Side-chain swaps in a minibinder against a GyrI-like protein

The surface covered by this minibinder, on a GyrI-like domain-containing protein from Methanobrevibacter, combined hydrophobic strand residues, a pocket lined by phenylalanines and prolines, and loops rich in polar groups. Every structure and binding effect described here came from computer models of the complex, and none was measured.

Target sequence: MDMEIKEKIIPENLVALLEYSGDGLNNTLFELFEWAKESKVKIQGAPFSVFKNFNSEKEVHYCGVSIRGDDLKVPDCISIKSFSKHLVLSSIHVGSHDSAYKTYDEIVEYAGENNYTVLDTSYLVFFNNPLYTDKDHLISDVQVNVLKD

Starting binder, 69 residues: QEELSEEKVKELLKEFELETEAFLKQFKAQVKEAREKGLSVEEIVEKLKVEFFFSDAQSEAIRKFLEEQ

Computed backbone of the complex, before any changes:
Amino acid sequence: MDMEIKEKIIPENLVALLEYSGDGLNNTLFELFEWAKESKVKIQGAPFSVFKNFNSEKEVHYCGVSIRGDDLKVPDCISIKSFSKHLVLSSIHVGSHDSAYKTYDEIVEYAGENNYTVLDTSYLVFFNNPLYTDKDHLISDVQVNVLKD
Amino acid sequence: QEELSEEKVKELLKEFELETEAFLKQFKAQVKEAREKGLSVEEIVEKLKVEFFFSDAQSEAIRKFLEEQ
């Protein structure tokens, strides 16, 4: 019945972020990866979306990817940020991103039962490309930022 | 000799922290489909990189894995 929920420590990492709205995720992923390719920026992991309280109904969202590089030339639409080391509770979601809130809710319930404080930032990490994957077959990691009580 | 060993694929994906059953199934299916279409190892790796967001390091590991099969 219960999903497997794992504690993960995410190390400090440099992130390229691009803003998107509405149905813009796929185009935004394409733009980020094209920028990285053209700029010879090294991508260090799967791309992700960033949410406050896992609220996907907000008009504006951020899509990001961890990177490595010095003296980056970035277009005005891309922000480079350093994410501090942080702790997440993680669970794999299979299916449409629209249903990922169910996995988020399960993680929050687990956190309340296991002495974690839930922080407002969450991530949806994409393990396969939504441009090429039917909604039913999407695989993502739902990560909820937490503090251990 | 186009069958991928499930055990060896699991070991590869475990190194990437991607060894969930759903991911394993899709990875194997995509490799099988690409081999059936006659794609070279290089073409398969590029397809997988785009489909699953593999890093350059992961893509190199996959290339070596496929060359050993």

At the start, binder Leu18, Thr20, Ala22 and Phe23 covered a patch formed by target Ile92, Val94, Phe127 and Ile139, with binder Gln26 making hydrogen bonds nearby. Binder residues 50 to 52 ran alongside the target loop around Asn129, and binder Phe53 sat among target Phe33, Pro47, Phe126, Asn128, Asn129 and Pro130. Each variant was made from the best binder so far, the incumbent, and compared with it.

1. Glu51Gln/Phe52His/Phe53Val gave a large predicted loss. The original residues, at the end of helix 3 and just beyond, had gripped the target's Asn129 loop and filled the pocket. The variant could not be placed reliably, so its contacts were unknown, and no single swap could be blamed.

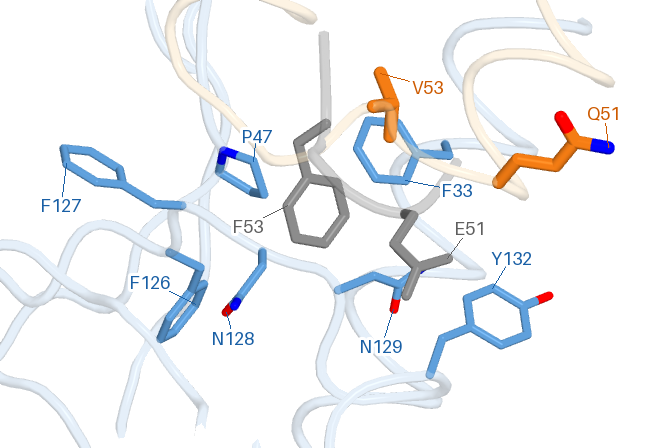
Phe53Val and Glu51Gln near target Phe33, Phe126 and Asn129, with old side chains gray, new ones orange and target residues blue. Here and below, any dashes link polar atoms that lie close in one sampled model; the discussion ignores those that don't recur across predictions.

2. Glu42Asp left predicted affinity about the same. Neither acid at this helix 3 position kept hold of the target. A salt bridge appeared between binder Asp56 and target Lys42, without evident benefit.

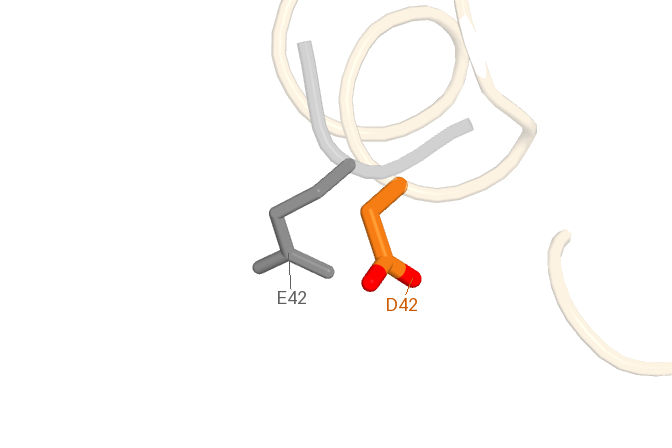
Glu42Asp, with no target residue close enough to draw.

3. Val45Thr made no appreciable difference to predicted binding. It put a hydroxyl in place of a methyl in helix 3, probably tolerated because neither residue engaged the target.

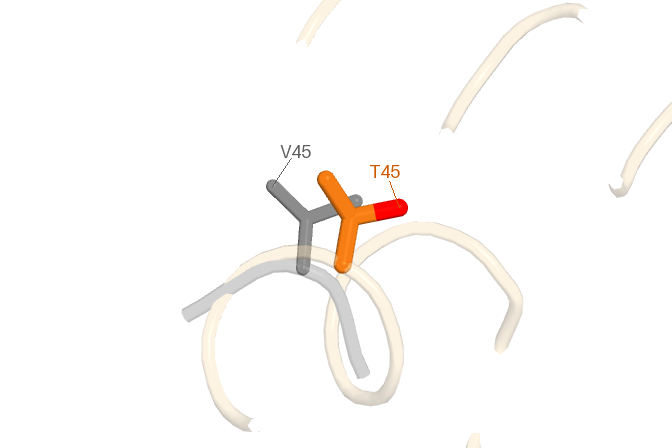
Val45Thr, with no target residue in range.

4. Glu51Ala/Phe53Lys/Ser55Asn was predicted to bind far more weakly. No dependable binding arrangement emerged. Putting a charge where binder Phe53 had met hydrophobic pocket walls was a plausible cause, though the accompanying swaps may have contributed.

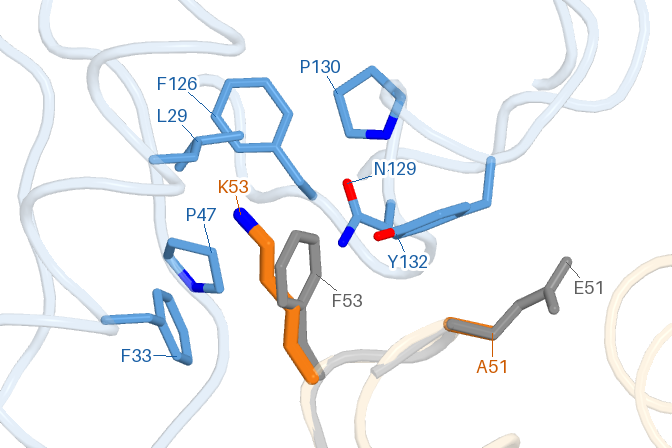
Phe53Lys and Glu51Ala, laid onto the incumbent's pose, near target Phe33, Phe126 and Tyr132.

5. With Leu18Asn/Thr20Lys/Phe53Ile, predicted affinity fell sharply. Binder Leu18 and Thr20 had rested on target Phe127 and Ile92, and both became more polar, while position 53 stayed hydrophobic but lost its ring. Any of these could have hurt, and the modelled complex was too uncertain to show new contacts.

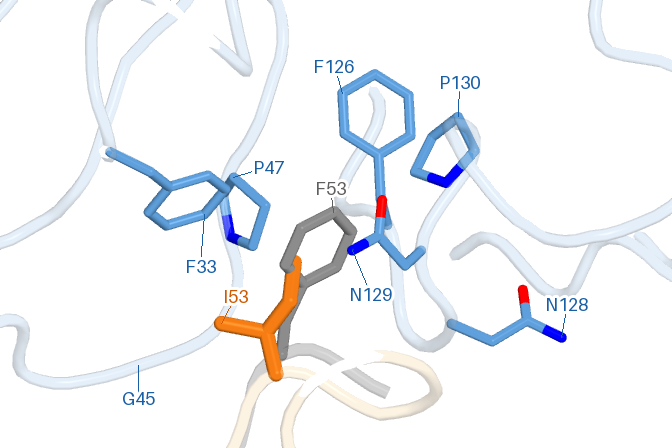
Phe53Ile among target Phe33, Pro47, Phe126 and Pro130.

6. Ala22Asp/Phe23Arg/Val50Thr brought a large predicted loss. Binder Asp22 only grazed target Val94 and Ile139, where alanine had nestled. Arg23 kept the phenylalanine's partners and added a hydrogen bond to the backbone of target Phe127, while Thr50 preserved valine's contacts. Other contacts shifted too, but placing charges on a hydrophobic patch seemed the likeliest cost.

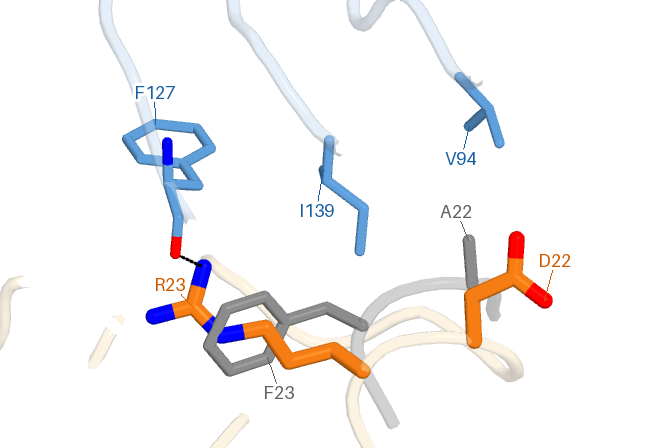
Phe23Arg and Ala22Asp beside target Val94, Phe127 and Ile139.

7. Phe52Trp was predicted to bind much more weakly. Phenylalanine had leaned on target Asn128, and tryptophan also reached target Phe127 and Ile139. Meanwhile binder Phe23 lost Phe127 and binder Gln26 lost Ile139, suggesting that the larger ring won its contacts by displacing its neighbours.

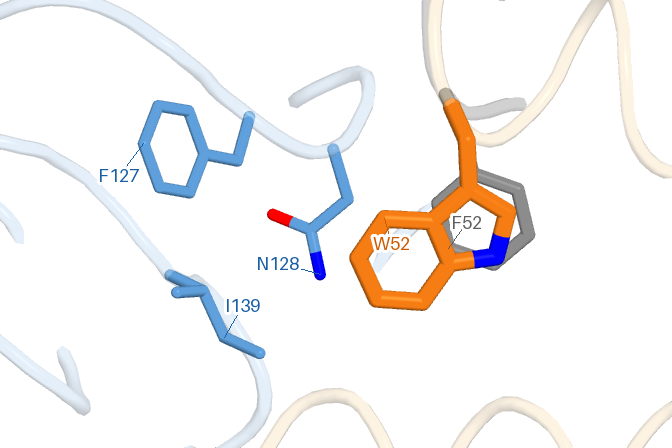
Phe52Trp beside target Phe127, Asn128 and Ile139.

8. Predicted affinity fell with Glu51Gln/Phe52Tyr/Ser55Tyr. Binder Gln51 added hydrogen bonds to target Thr133 and the Tyr132 backbone, and Tyr52 stayed on target Asn128. Tyr55 spread over target Ile43, Gln44 and Gly45, where serine had only brushed Ile43. These added contacts did not explain the loss.

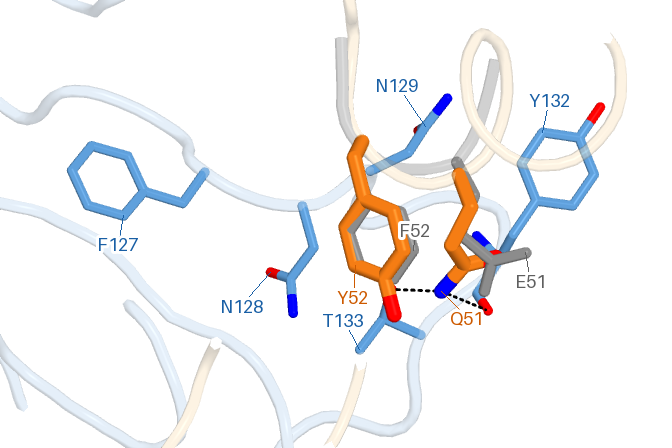
Glu51Gln and Phe52Tyr near target Asn128, Tyr132 and Thr133.

9. Gln69Asn left predicted binding essentially unchanged. The binder's last residue made no lasting contact with the target at either side-chain length.

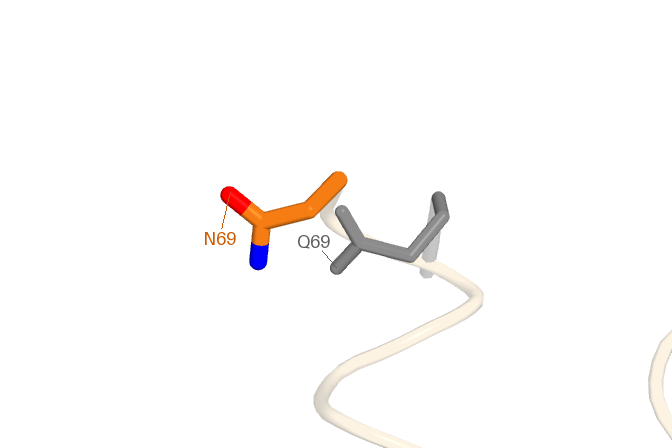
Gln69Asn, with no target residue near enough to show.

10. Ser59Ala produced neither a predicted gain nor a loss. Neither serine nor alanine at this helix 4 position held on to the target, so the hydroxyl appeared dispensable.

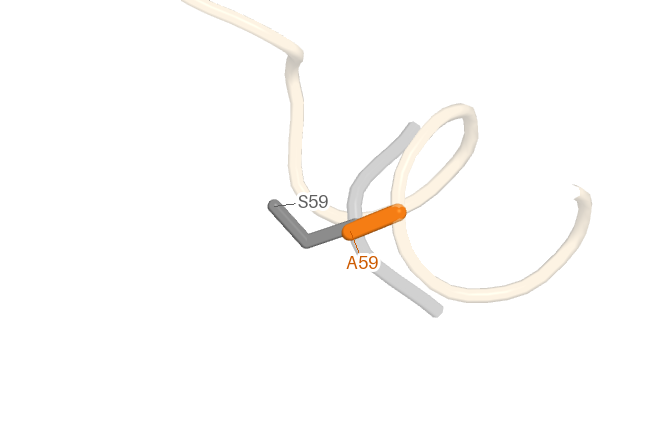
Ser59Ala, with no target residue within drawing distance.

11. After Phe23Leu, predicted affinity held roughly steady. Leucine in helix 2 kept the contact with target Ile139 but gave up target Phe127. A smaller hydrophobic side chain apparently sufficed here, although the swap was not kept.

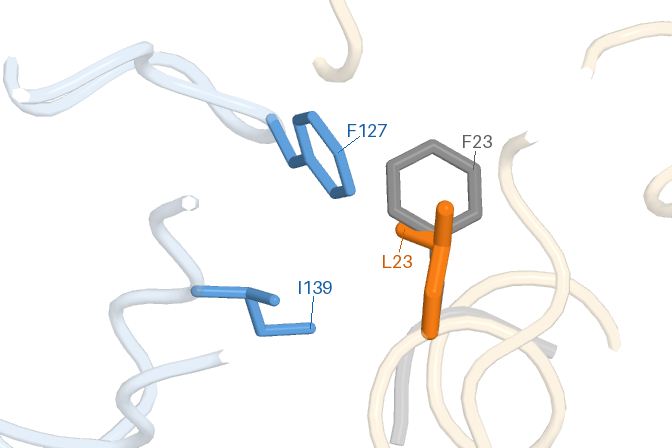
Phe23Leu beside target Phe127 and Ile139.

12. Ala22Leu/Val50Ile/Glu51Asp gave a predicted loss. Each swapped residue retained its target partners: Val94 and Ile139 for position 22, Asn129 and Tyr132 for 50, and the Asn129 backbone for 51. Binder Gln26, however, came away from target Ile139. Crowding by the bulkier Leu22 was one possible reason, but that swap was never tested alone.

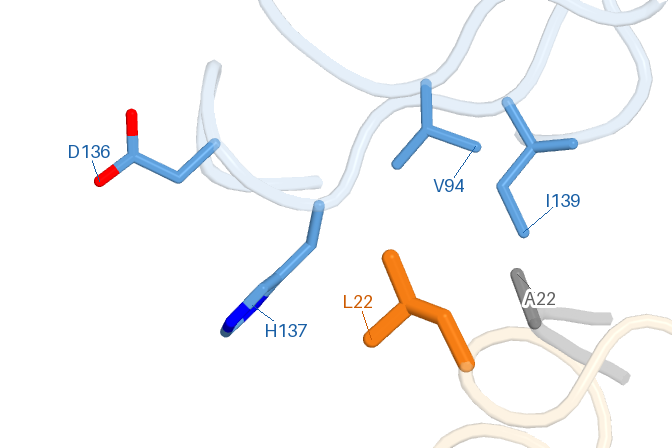
Ala22Leu near target Val94, His137 and Ile139.

13. Ser55Asp was predicted to bind more tightly and replaced the starting design as the incumbent. Where serine had skimmed target Ile43, aspartate lay against target Gln44 and hydrogen-bonded to the Gly45 backbone. Carboxylates are good acceptors for backbone NH groups, which may explain the gain. The salt bridge from binder Asp56 to target Lys42 also appeared, though it had brought no evident benefit in variant 2.

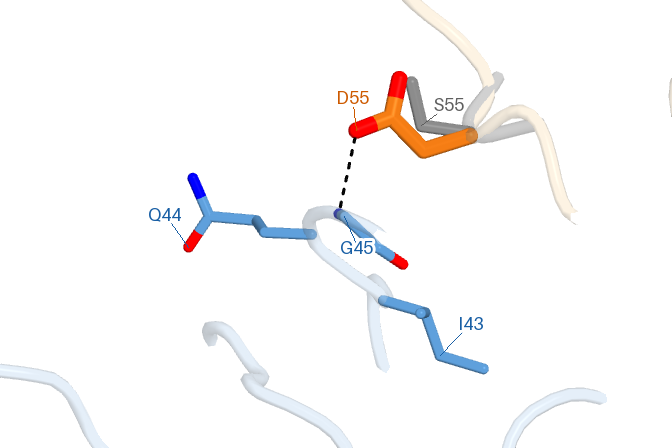
Ser55Asp beside target Ile43, Gln44 and Gly45.

14. Phe53Asn caused a large predicted loss. Asparagine hydrogen-bonded to target Asn129 and the Phe126 backbone and still touched Pro47, but lost the ring's packing against target Phe33, Ala46, Phe126, Asn128 and Pro130. This lone swap suggested that polar bonds could not make up for an underfilled pocket, consistent with variants 1, 4 and 5, which also removed the ring.

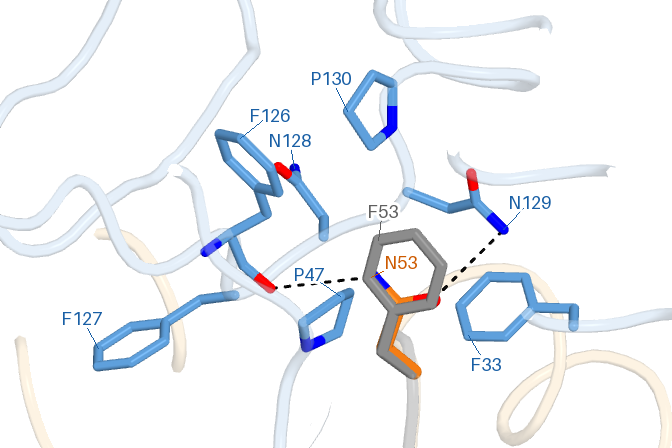
Phe53Asn among target Phe33, Pro47, Phe126 and Asn129.

15. With Gln26His, predicted affinity fell. Histidine lay against target His137 and Ile139 but lacked glutamine's hydrogen bonds to target Asn128 and the His137 backbone. The flexible amide probably reached partners that the ring could not. Binder Asp56 also lost its salt bridge.

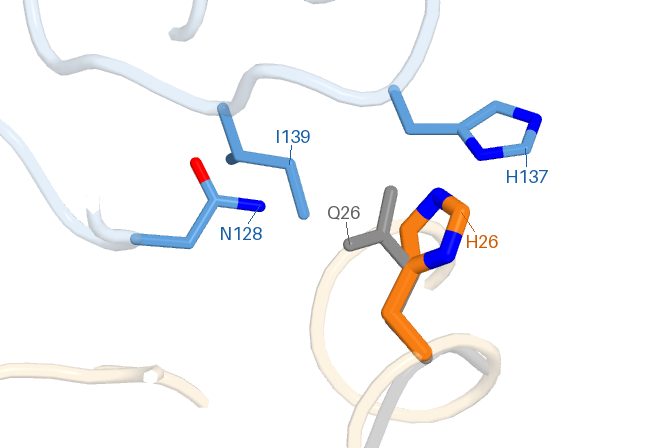
Gln26His beside target Asn128, His137 and Ile139.

16. Thr20His/Glu51Leu/Ala57Asp gave a predicted gain and became the incumbent, with Asp55 retained. Binder His20 rested on target Ile92 as threonine had. Leu51 kept the backbone bond to target Asn129 and traded glutamate's hydrogen bond to target Thr133 for packing against Tyr132. In helix 4, Asp57 formed a salt bridge with target Arg68 where alanine had no regular partner, while the bridge from binder Asp56 disappeared. The new packing and charge pair were both plausible contributors, but neither was isolated.

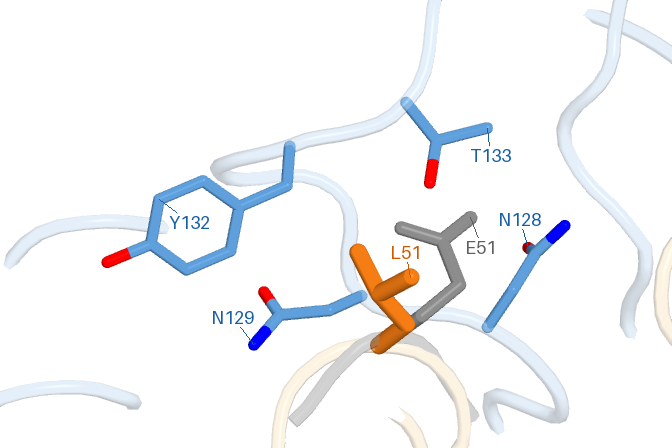
Glu51Leu near target Asn129, Tyr132 and Thr133.

17. Asp55Phe was predicted to bind more weakly. The ring settled against target Ile43 and Gly45, giving up the Gln44 contact and the hydrogen bond to the Gly45 backbone. Read alongside variant 13, this suggested that the target loop favored a short hydrogen-bond acceptor over aromatic bulk.

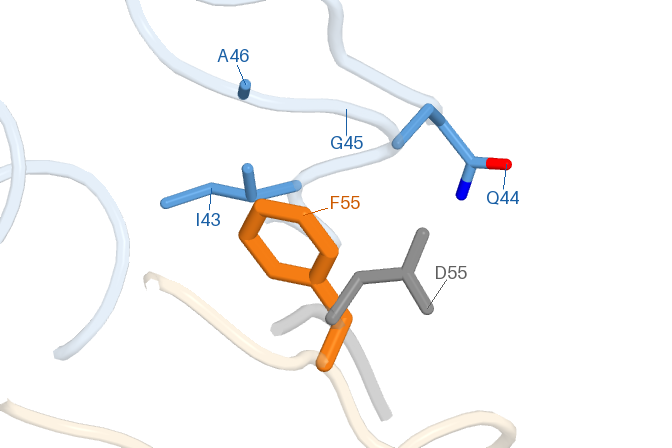
Asp55Phe beside target Ile43, Gln44, Gly45 and Ala46.

18. Val50Asn left predicted affinity about level, and the incumbent stayed. Asparagine lost valine's packing against target Tyr132 but kept the hydrogen bond from its own backbone to target Asn129, so the side chain seemed to matter little.

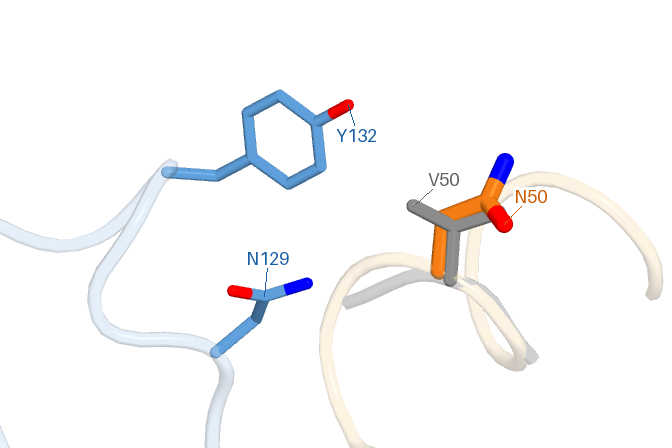
Val50Asn beside target Asn129 and Tyr132.

The best design overall was variant 16, which carried Thr20His/Glu51Leu/Ser55Asp/Ala57Asp and was predicted to bind more tightly than the starting binder.

Final sequence: QEELSEEKVKELLKEFELEHEAFLKQFKAQVKEAREKGLSVEEIVEKLKVLFFFDDDQSEAIRKFLEEQ

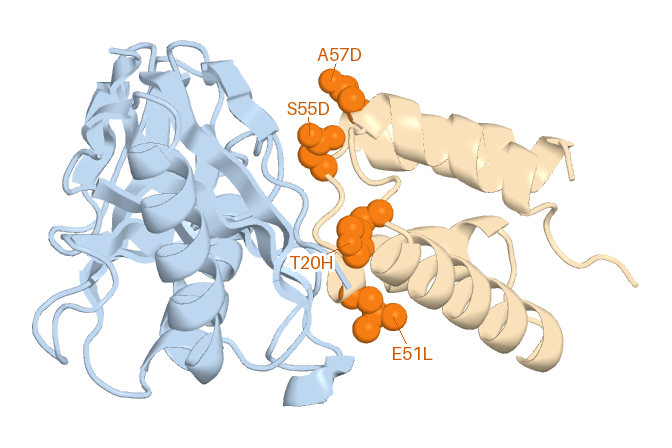
The whole final complex, with the target pale blue, the binder pale orange and the side chains changed by Thr20His/Glu51Leu/Ser55Asp/Ala57Asp as orange spheres.

Above all, the predictions favored phenylalanine at binder position 53, filling the pocket around target Phe33, Pro47 and Phe126. They also favored well-placed polar groups: glutamine at 26 for target Asn128 and His137, and aspartate at 55 for the target's Gly45 backbone. Binder positions 50 and 51 held target Asn129 through their backbones, with some freedom of side chain at 50. Leucine at 51 and aspartate at 57, facing target Tyr132 and Arg68, were supported only as a set with histidine at 20.

Around the hydrophobic patch, the predictions favored keeping alanine at binder position 22, phenylalanine or leucine at 23, and phenylalanine at 52. They argued against removing the ring at 53, or introducing tryptophan at 52, histidine at 26 or an aromatic residue at 55. Charges at 22 and 23 also looked worth avoiding, though that evidence came only from combined swaps.